# Shaping a nanobody against a glutamine amidotransferase domain protein

The target is a glutamine amidotransferase domain-containing protein. Its site consists mostly of loops, with a few strand residues, and mixes charged and hydrophobic side chains. Every structure and outcome here is computed, and none has been measured.

Target sequence: MKNIIIINNNLDKNNLKFVKPLMKVVRCPEIHYAEITPEILEDYHGIILSGTPLSDIDAVKRNTPYYQWLKDTDKAVLGICAGHQIIAKIFGSRIIHRKEKHVGMCEVFVDDPHPILNGCSNSFIVYHLHMDVVALPKIFNLLVYSHDQEVELMKHQSKPIWGVQFHPERTKKGRLILHNFIQLV

Starting nanobody: QVQLQESGGGLVQAGGSLRLSCAASGGTRNIGVMAWFRQAPGKAREFAAGIIRRTEETDYEDSVKGRFTISRDNAKNTMYLQMNSLKPEDTAVYYCAAQPAGAISFPRDESDVDYWGKGTQVTVSS

Backbone model:
């Protein structure tokens, strides 16, 4: 059995709104981003970075310094929403600020099939809860995109590191992607 | 890694035409925007024309509007710049440029570009 931990990106460590739904699907412990140490991470094979509320406009800038270990890790990682954006920044890409919120069910499209998408059709419905998007980092591949040409799911070319802009715990196909991630740990 | 290779440059008389090509390879699915920049002697590289890969929306620098046309051949992963009514001031090294997927606006200057070709010389004689 592979050990997985969720890193809670919310400012308030007691705010588990974006973490509890993930814990129901993955059935793993959580830790606050400010409490991470290399020693703690050594016990885990997979790591999930949580999202944050739209109102937390500083989450990515505030939290990114705690994630420099991503550059050298050999562990499996999935970053969700804010976590996806943190991964993009760590690997040298930029956050693109949008004027309009993306909230609700949206259709996305598979650009490049991958085992993390096993059981997904060529297009499927996801739940968006974000404003900002990412430019694809140079050493990542695009797997899923939106009508607006946004990066919805990306993968590091050589490491088991994925980023997802949508909230996978909120939809049937999204929960399938979470289960596929567990299988890839 | 994304690689860009230009061709089609050369010497042409004022009023003439040239067609530049840029072949992309090495992960072309990861490209969001392709563009042509040009560098006249003693100047910075400046945006000339751009095209969004998936929508084919285009944009042009004002001095080339109506004379230059950017296009793409999806099957060949190749971008083209058709340059008509060439003027001596169009003399420059022309660079193929690209931005990654998720880029949602055309590059404003060379600092917005993630991938560069080696360049191809265009010389317009009077």
């Amino acid at each position: 059995m592979k050990n997985i931990i969720i890193i809670n990106n919310n400012l308030d460590k007691n705010n588990l709104k974006f973490v509890k739904p993930l814990m129901k699907v993955v059935r793993c412990p959580e830790i606050h981003y400010a409490e991470i140490t290399p020693e703690i991470l050594e016990d885990y094979h997979g790591i999930i970075l949580s999202g944050t509320p739209l109102s937390d406009i500083d989450a990515v800038k505030r939290n990114t310094p705690y994630y420099q270990w991503l550059k050298d890790t050999d562990k499996a990682v999935l970053g969700i929403c804010a976590g996806h954006q943190i991964i993009a920044k760590i690997f040298g890409s930029r956050i693109i600020h949008r004027k309009e919120k993306h909230v609700g069910m949206c259709e996305v499209f598979v650009d490049d099939p991958h085992p993390i998408l096993n059981g997904c059709s060529n297009s499927f419905i996801v739940y968006h809860l974000h404003m900002d998007v990412v430019a694809l980092p140079k050493i990542f591949n695009l797997l899923v995109y939106s009508h607006d040409q946004e990066v919805e799911l990306m993968k590091h070319q050589s490491k088991p590191i994925w980023g997802v802009q949508f909230h996978p715990e909120r939809t049937k196909k999204g929960r399938l992607i979470l289960h596929n991630f567990i299988q890839l740990v | 890694q994304v690689q860009l290779q230009e061709s089609g440059g050369g010497l042409v008389q004022a009023g003439g035409s040239l067609r530049l090509s840029c072949a992309a390879s090495g992960g072309t699915r990861n490209i969001g925007v392709m563009a042509w920049f040009r560098q006249a002697p003693g100047k910075a590289r400046e945006f000339a024309a751009g095209i969004i890969r998936r929508t084919e929306e285009t944009d042009y620098e004002d001095s080339v509007k109506g004379r230059f046309t950017i296009s793409r051949d999806n099957a060949k992963n190749t971008m083209y710049l058709q340059m008509n009514s060439l003027k001596p001031e169009d003399t420059a090294v022309y660079y193929c440029a690209a931005q990654p997927a998720g880029a949602i606006s055309f590059p404003r200057d060379e600092s917005d570009v993630d991938y560069w070709g080696k360049g191809t010389q265009v010389t317009v004689s009077s």

Numbering is sequential along each chain, not by an antibody scheme. All mutations are in the nanobody. Each mutant is built on and compared with the incumbent, the best design so far.

## The three binding loops

Does the mutant with R to L at position 29 and N to S at position 30 at least match the incumbent?

Result: No, it is predicted to fall far short. In CDR1, R29 forms a salt bridge and a hydrogen bond with target D111, while N30 rests on target L136 and hydrogen-bonds to N141 and the L142 backbone. The mutant cannot be placed reliably. Leucine has no charge and serine less reach, so either could be responsible.

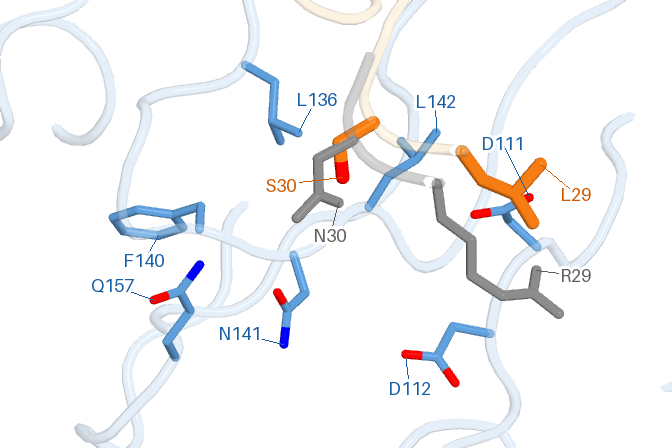
R to L at position 29 and N to S at position 30 near target D111, L136 and N141, with old side chains gray, new ones orange and target residues blue. Here and below, any dashes link polar atoms that lie close in one sampled model; a bond that most other predictions lack is treated as absent in the text.

Does the nanobody bind better with A to L at position 101?

Result: No, it is predicted to bind far worse. A101, in CDR3, lies against target L136, and their backbones share a hydrogen bond. With leucine, no dependable binding mode emerges. So close an approach probably leaves little room for a larger side chain.

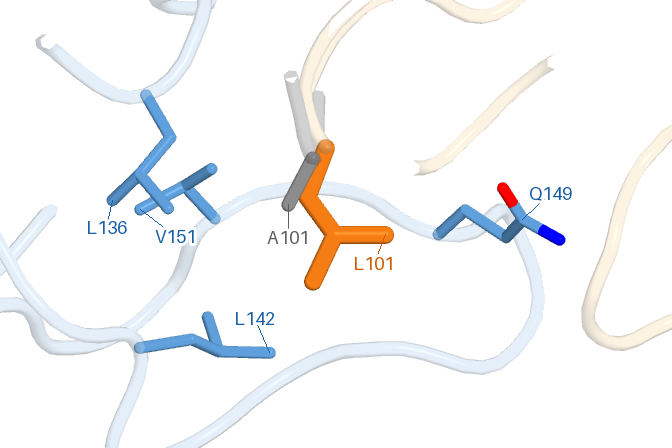
A to L at position 101 beside target L136 and L142.

Is binding lost with T to K at position 55?

Result: No, predicted binding improves, and this mutant becomes the incumbent. Both side chains at this CDR2 position lean on target Q149. Meanwhile, binder R54 leaves Q149, and binder D114 loses its backbone hydrogen bond to target K138. These contacts do not explain the gain, though a positive charge may suit the nearby acidic target residues.

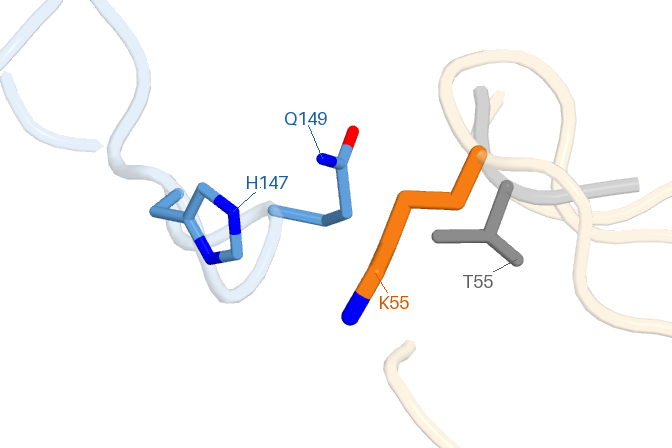
T to K at position 55 beside target H147 and Q149.

Does the mutant with N to T at position 30 and R to N at position 54 hold the target more tightly?

Result: Seemingly not; its predicted grip loosens greatly. In the incumbent, N30 hydrogen-bonds to target N141 and the backbones of F140 and L142. R54, in CDR2, pairs with target D111 and rests on Y145. The mutant's placement is uncertain. Losing either the amide at 30 or the charge at 54 could explain this.

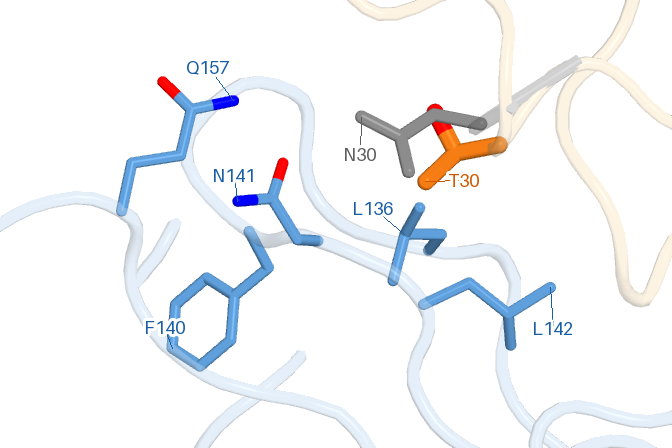
N to T at position 30, laid onto the earlier design's pose, near target F140, N141 and L142.

Does the mutant with N to V at position 30 and D to S at position 114 reach the incumbent's level?

Result: No, it is predicted to fall well below it. Valine's side chain cannot make the hydrogen bonds of N30, and serine cannot replace the salt bridge from D114, in CDR3, to target R94. The model finds no trustworthy arrangement, and the two effects cannot be separated.

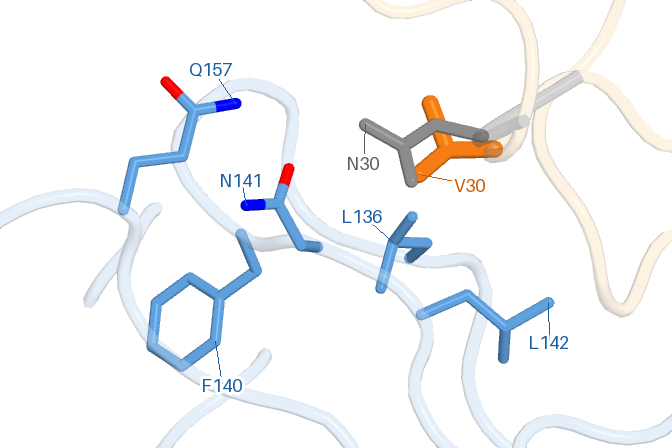
N to V at position 30, laid onto the earlier design's pose, near target L136, N141 and L142.

Is binding better with G to Y at position 102?

Result: No, it is computed to be much worse. G102, in CDR3, forms a backbone-to-backbone hydrogen bond with target Q149, whereas the mutant has no convincing placement. Glycine fits tight spaces and allows unusual backbone angles, and tyrosine may spoil either advantage.

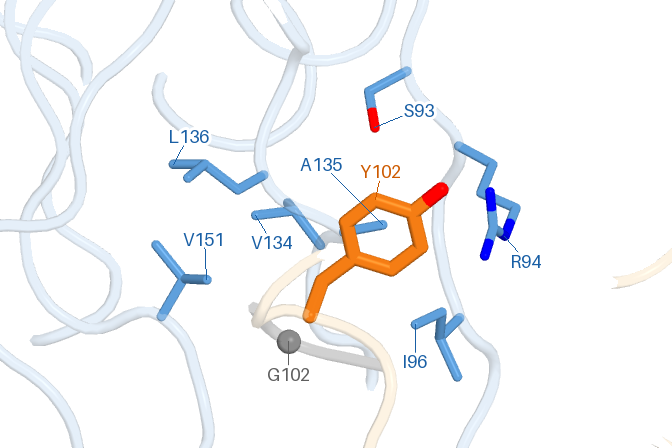
G to Y at position 102, laid onto the earlier design's pose, near target I96, V134 and L136.

## CDR2, CDR3 and the target's 147–150 loop

Is binding lost with K to Y at position 55?

Result: Yes, predicted binding declines sharply. Like lysine, tyrosine lies against target Q149, and it adds a hydrogen bond to the target's H147 backbone. However, binder G102 loses its bond to Q149, and binder R29 and A101 stop nestling against target D111 and L142, respectively. The rigid ring may gain locally while unsettling all three loops.

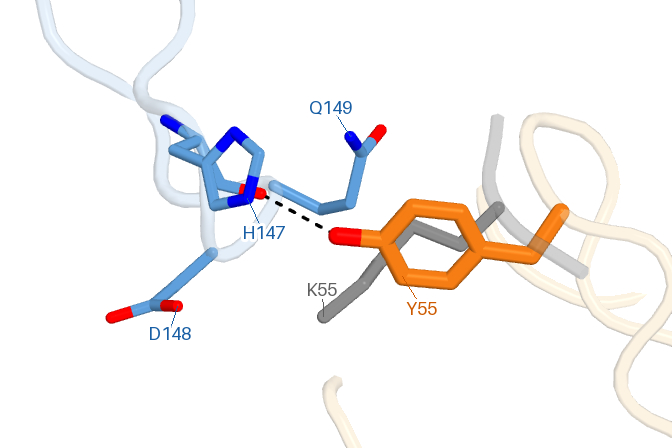
K to Y at position 55 beside target H147, D148 and Q149.

Does the mutant with I to R at position 52 and I to L at position 104 grip more tightly?

Result: Seemingly not; its predicted grip stays similar, so the incumbent remains. In CDR2, I52 grazes target Q149, while arginine finds no lasting partner. In CDR3, leucine keeps isoleucine's contacts with target R98 and Q149 and adds hydrophobic I96 and V133. Binder R54, A101 and G102 engage target E150, but K55 and G102 leave Q149, and A101 leaves L142. Gains and losses may cancel.

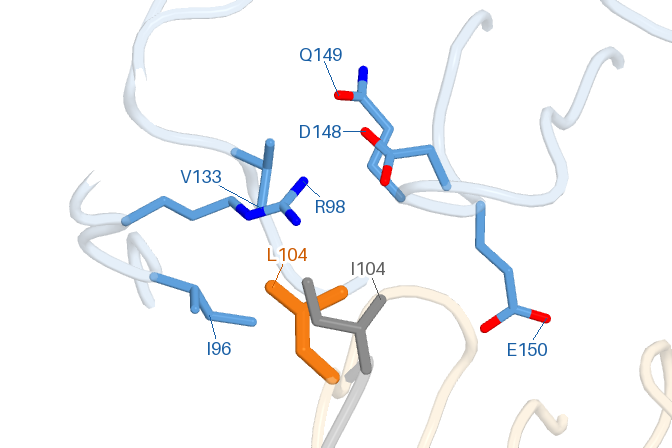
I to L at position 104 among target I96, R98, V133 and Q149.

Does the mutant with P to R at position 100 and A to T at position 101 clear the incumbent's bar?

Result: No, it is predicted to miss by a wide margin. In CDR3, arginine keeps proline's contact with target L136, bonds to its backbone and reaches K138. Threonine retains alanine's backbone bond to L136 but no longer sits snugly against it. Binder G102 and D114 lose their links to target Q149 and R94. Crowding at 101, or a positive charge beside K138, could be the cause.

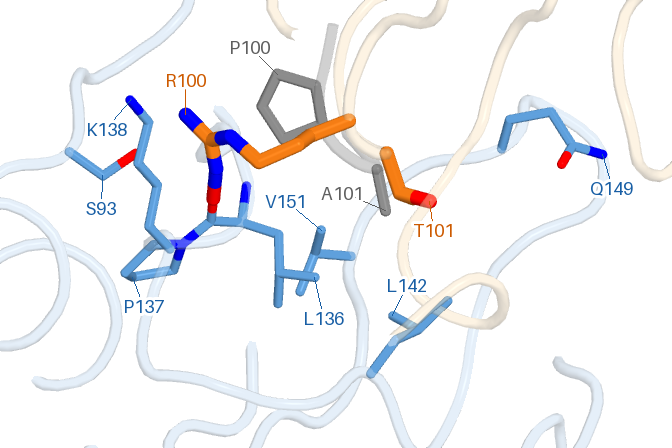
P to R at position 100 and A to T at position 101 near target L136, K138 and L142.

Does the nanobody bind better with I to V at position 52?

Result: No, predicted binding is about the same, and the incumbent stays. Valine settles against target Q149, which isoleucine only brushes. Contact here seems to contribute little.

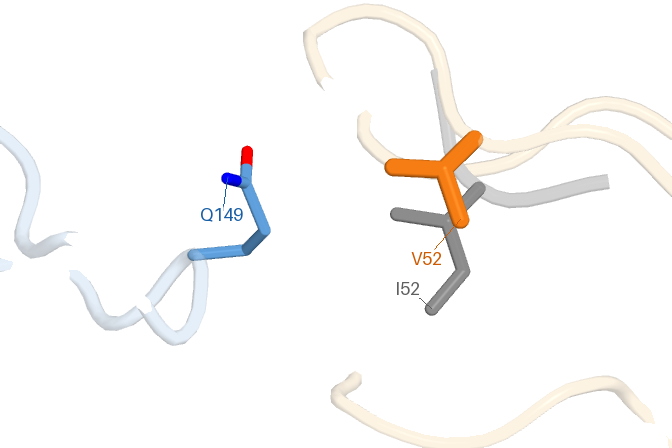
I to V at position 52 beside target Q149.

## Around target L136 and D111

Is binding lost with A to L at position 101 and D to W at position 114?

Result: Yes, a steep decline is predicted. A101 fits against target L136 and L142, and D114 pairs with target R94, but the mutant's position cannot be resolved. Tryptophan cannot form that salt bridge, although leucine at 101 alone has already caused a large drop.

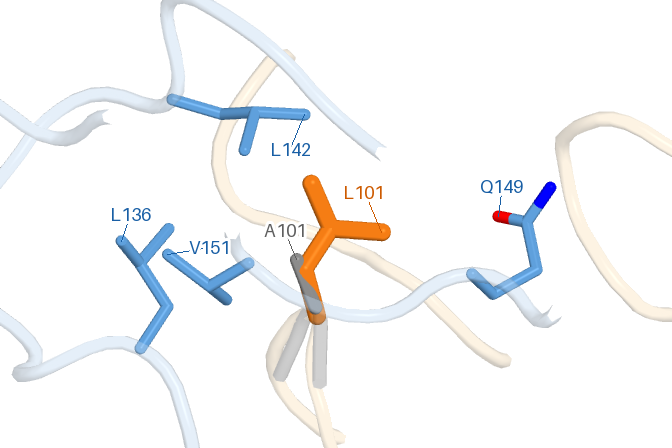
A to L at position 101 near target L136, L142 and V151.

Does the mutant with A to L at position 101 and G to Y at position 102 hold on more tightly?

Result: Seemingly not; its modelled grip is far looser. The small incumbent residues make backbone bonds to target L136 and Q149, while the bulky pair yields no credible complex. Each is unfavorable alone, and neither appears to make room for the other.

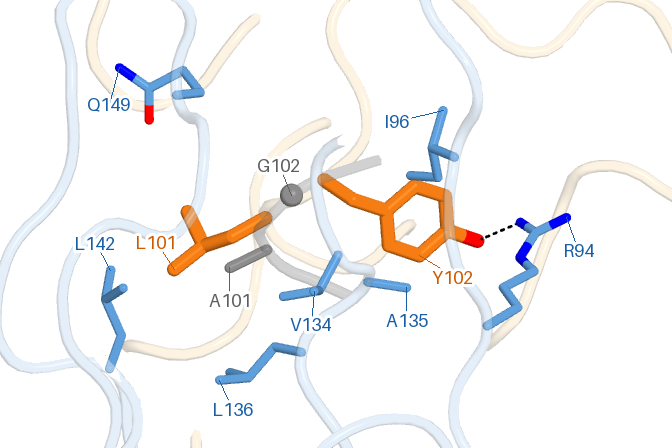
A to L at position 101 and G to Y at position 102 near target V134, L136 and Q149.

Is the mutant with R to I at position 29 at least as good as the incumbent?

Result: No, it is predicted to be far weaker. R29 engages target D111 through charge, packing and a hydrogen bond to its backbone. With isoleucine, the model cannot settle on a placement. This single mutation suggests that hydrophobic bulk is no substitute for arginine here.

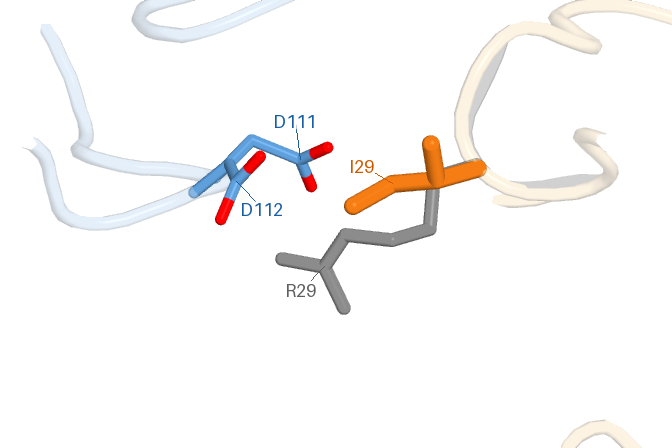
R to I at position 29 beside target D111 and D112.

## CDR2 and the flanks of CDR3

Is binding better with E to P at position 56 and P to L at position 100?

Result: Yes, it is predicted to be better, and this mutant becomes the incumbent. Position 56, in CDR2, has no sustained target contact before or after. Position 100 trades target L136 for K138, whose long carbon chain can suit leucine. Binder R54 and A101 engage target E150, K55 moves from Q149 to bond with the H147 backbone, and R29 and A101 shed some packing. Either mutation might drive this by reshaping its loop.

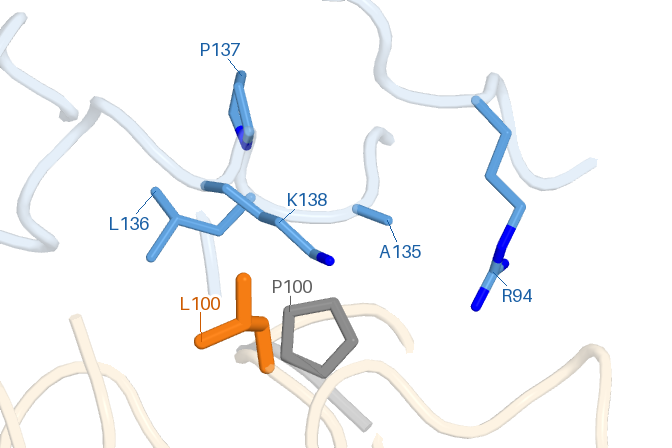
P to L at position 100 near target L136, P137 and K138.

Is binding lost with E to D at position 57 and A to V at position 103?

Result: No, it is predicted to be preserved, and the incumbent stays. Neither acid at 57, in CDR2, keeps steady contact with the target. In CDR3, valine rests on target I96 as alanine does. Binder I52 and G102 pick up target Q149, and I104 picks up R98, but R54 and A101 leave E150, and K55 loses its H147 bond. The exchange appears even.

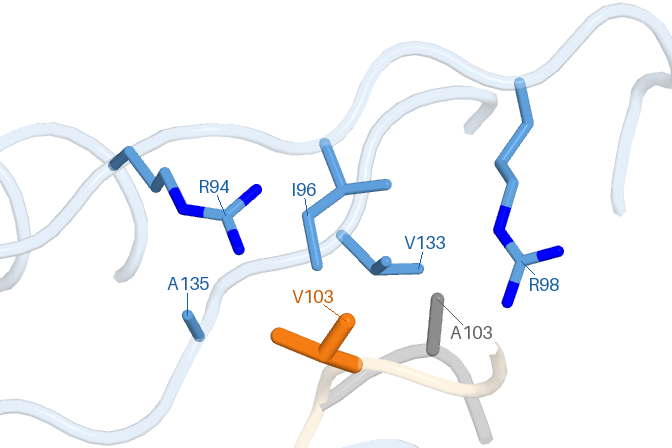
A to V at position 103 near target I96, R98 and V133.

Does the present incumbent grip more tightly with I to R at position 52 and I to L at position 104?

Result: Seemingly yes; its predicted grip tightens, and the mutant takes over. Neither residue at 52 holds a target contact. Position 104 moves from target Q149 and E150 to I96, R98 and V133, a greasier patch that suits leucine, while binder A103 leaves I96. This pair was neutral earlier, so its benefit appears to depend on the mutations at 56 and 100.

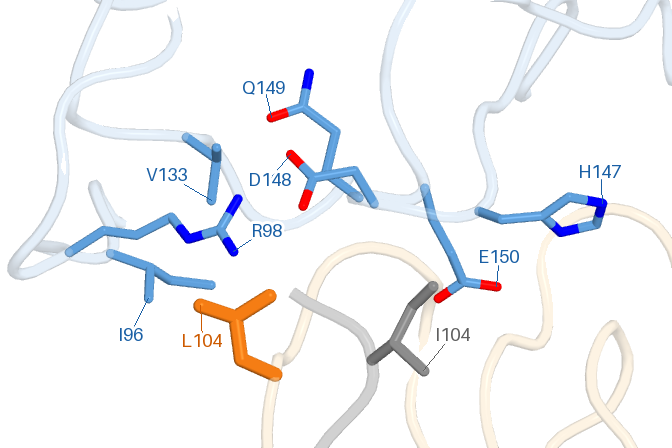
I to L at position 104 among target I96, R98, V133 and E150.

## What this target wants

The best design carries I to R at position 52, T to K at position 55, E to P at position 56, P to L at position 100 and I to L at position 104. It is predicted to bind far better than the start, with a confidently modelled interface.

Best design: QVQLQESGGGLVQAGGSLRLSCAASGGTRNIGVMAWFRQAPGKAREFAAGIRRRKPETDYEDSVKGRFTISRDNAKNTMYLQMNSLKPEDTAVYYCAAQLAGALSFPRDESDVDYWGKGTQVTVSS

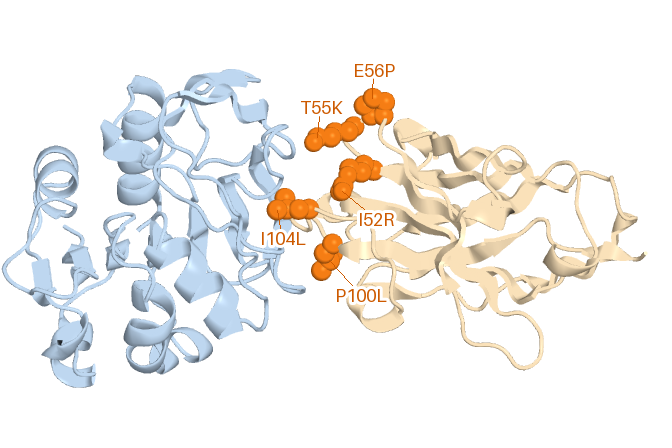
The whole final complex, with the target pale blue, the nanobody pale orange and side chains that differ from the start as orange spheres.

The predictions favor positive side chains facing the target's acids. Binder R29, R53 and R54 all pair with target D111, and R54 also reaches E150. Of these, only R29 is tested alone. At 55, flexible lysine beside target H147 is preferred over threonine and especially tyrosine. N30 supplies an amide for target residues 140–142, and every mutant replacing it fares poorly, though each carries a second mutation.

In CDR3, the predictions favor small A101 and G102, whose backbones bond to target L136 and E150. Leucines flank them, L100 against target K138 and L104 against I96, R98 and V133, although each arrives with a partner mutation. Positions 52, 57 and 103 appear tolerant of the changes tried.

The predictions argue against bulk at 101 or 102, a hydrophobic residue at 29 and tyrosine at 55, and against trusting a new local contact when others are lost across the interface.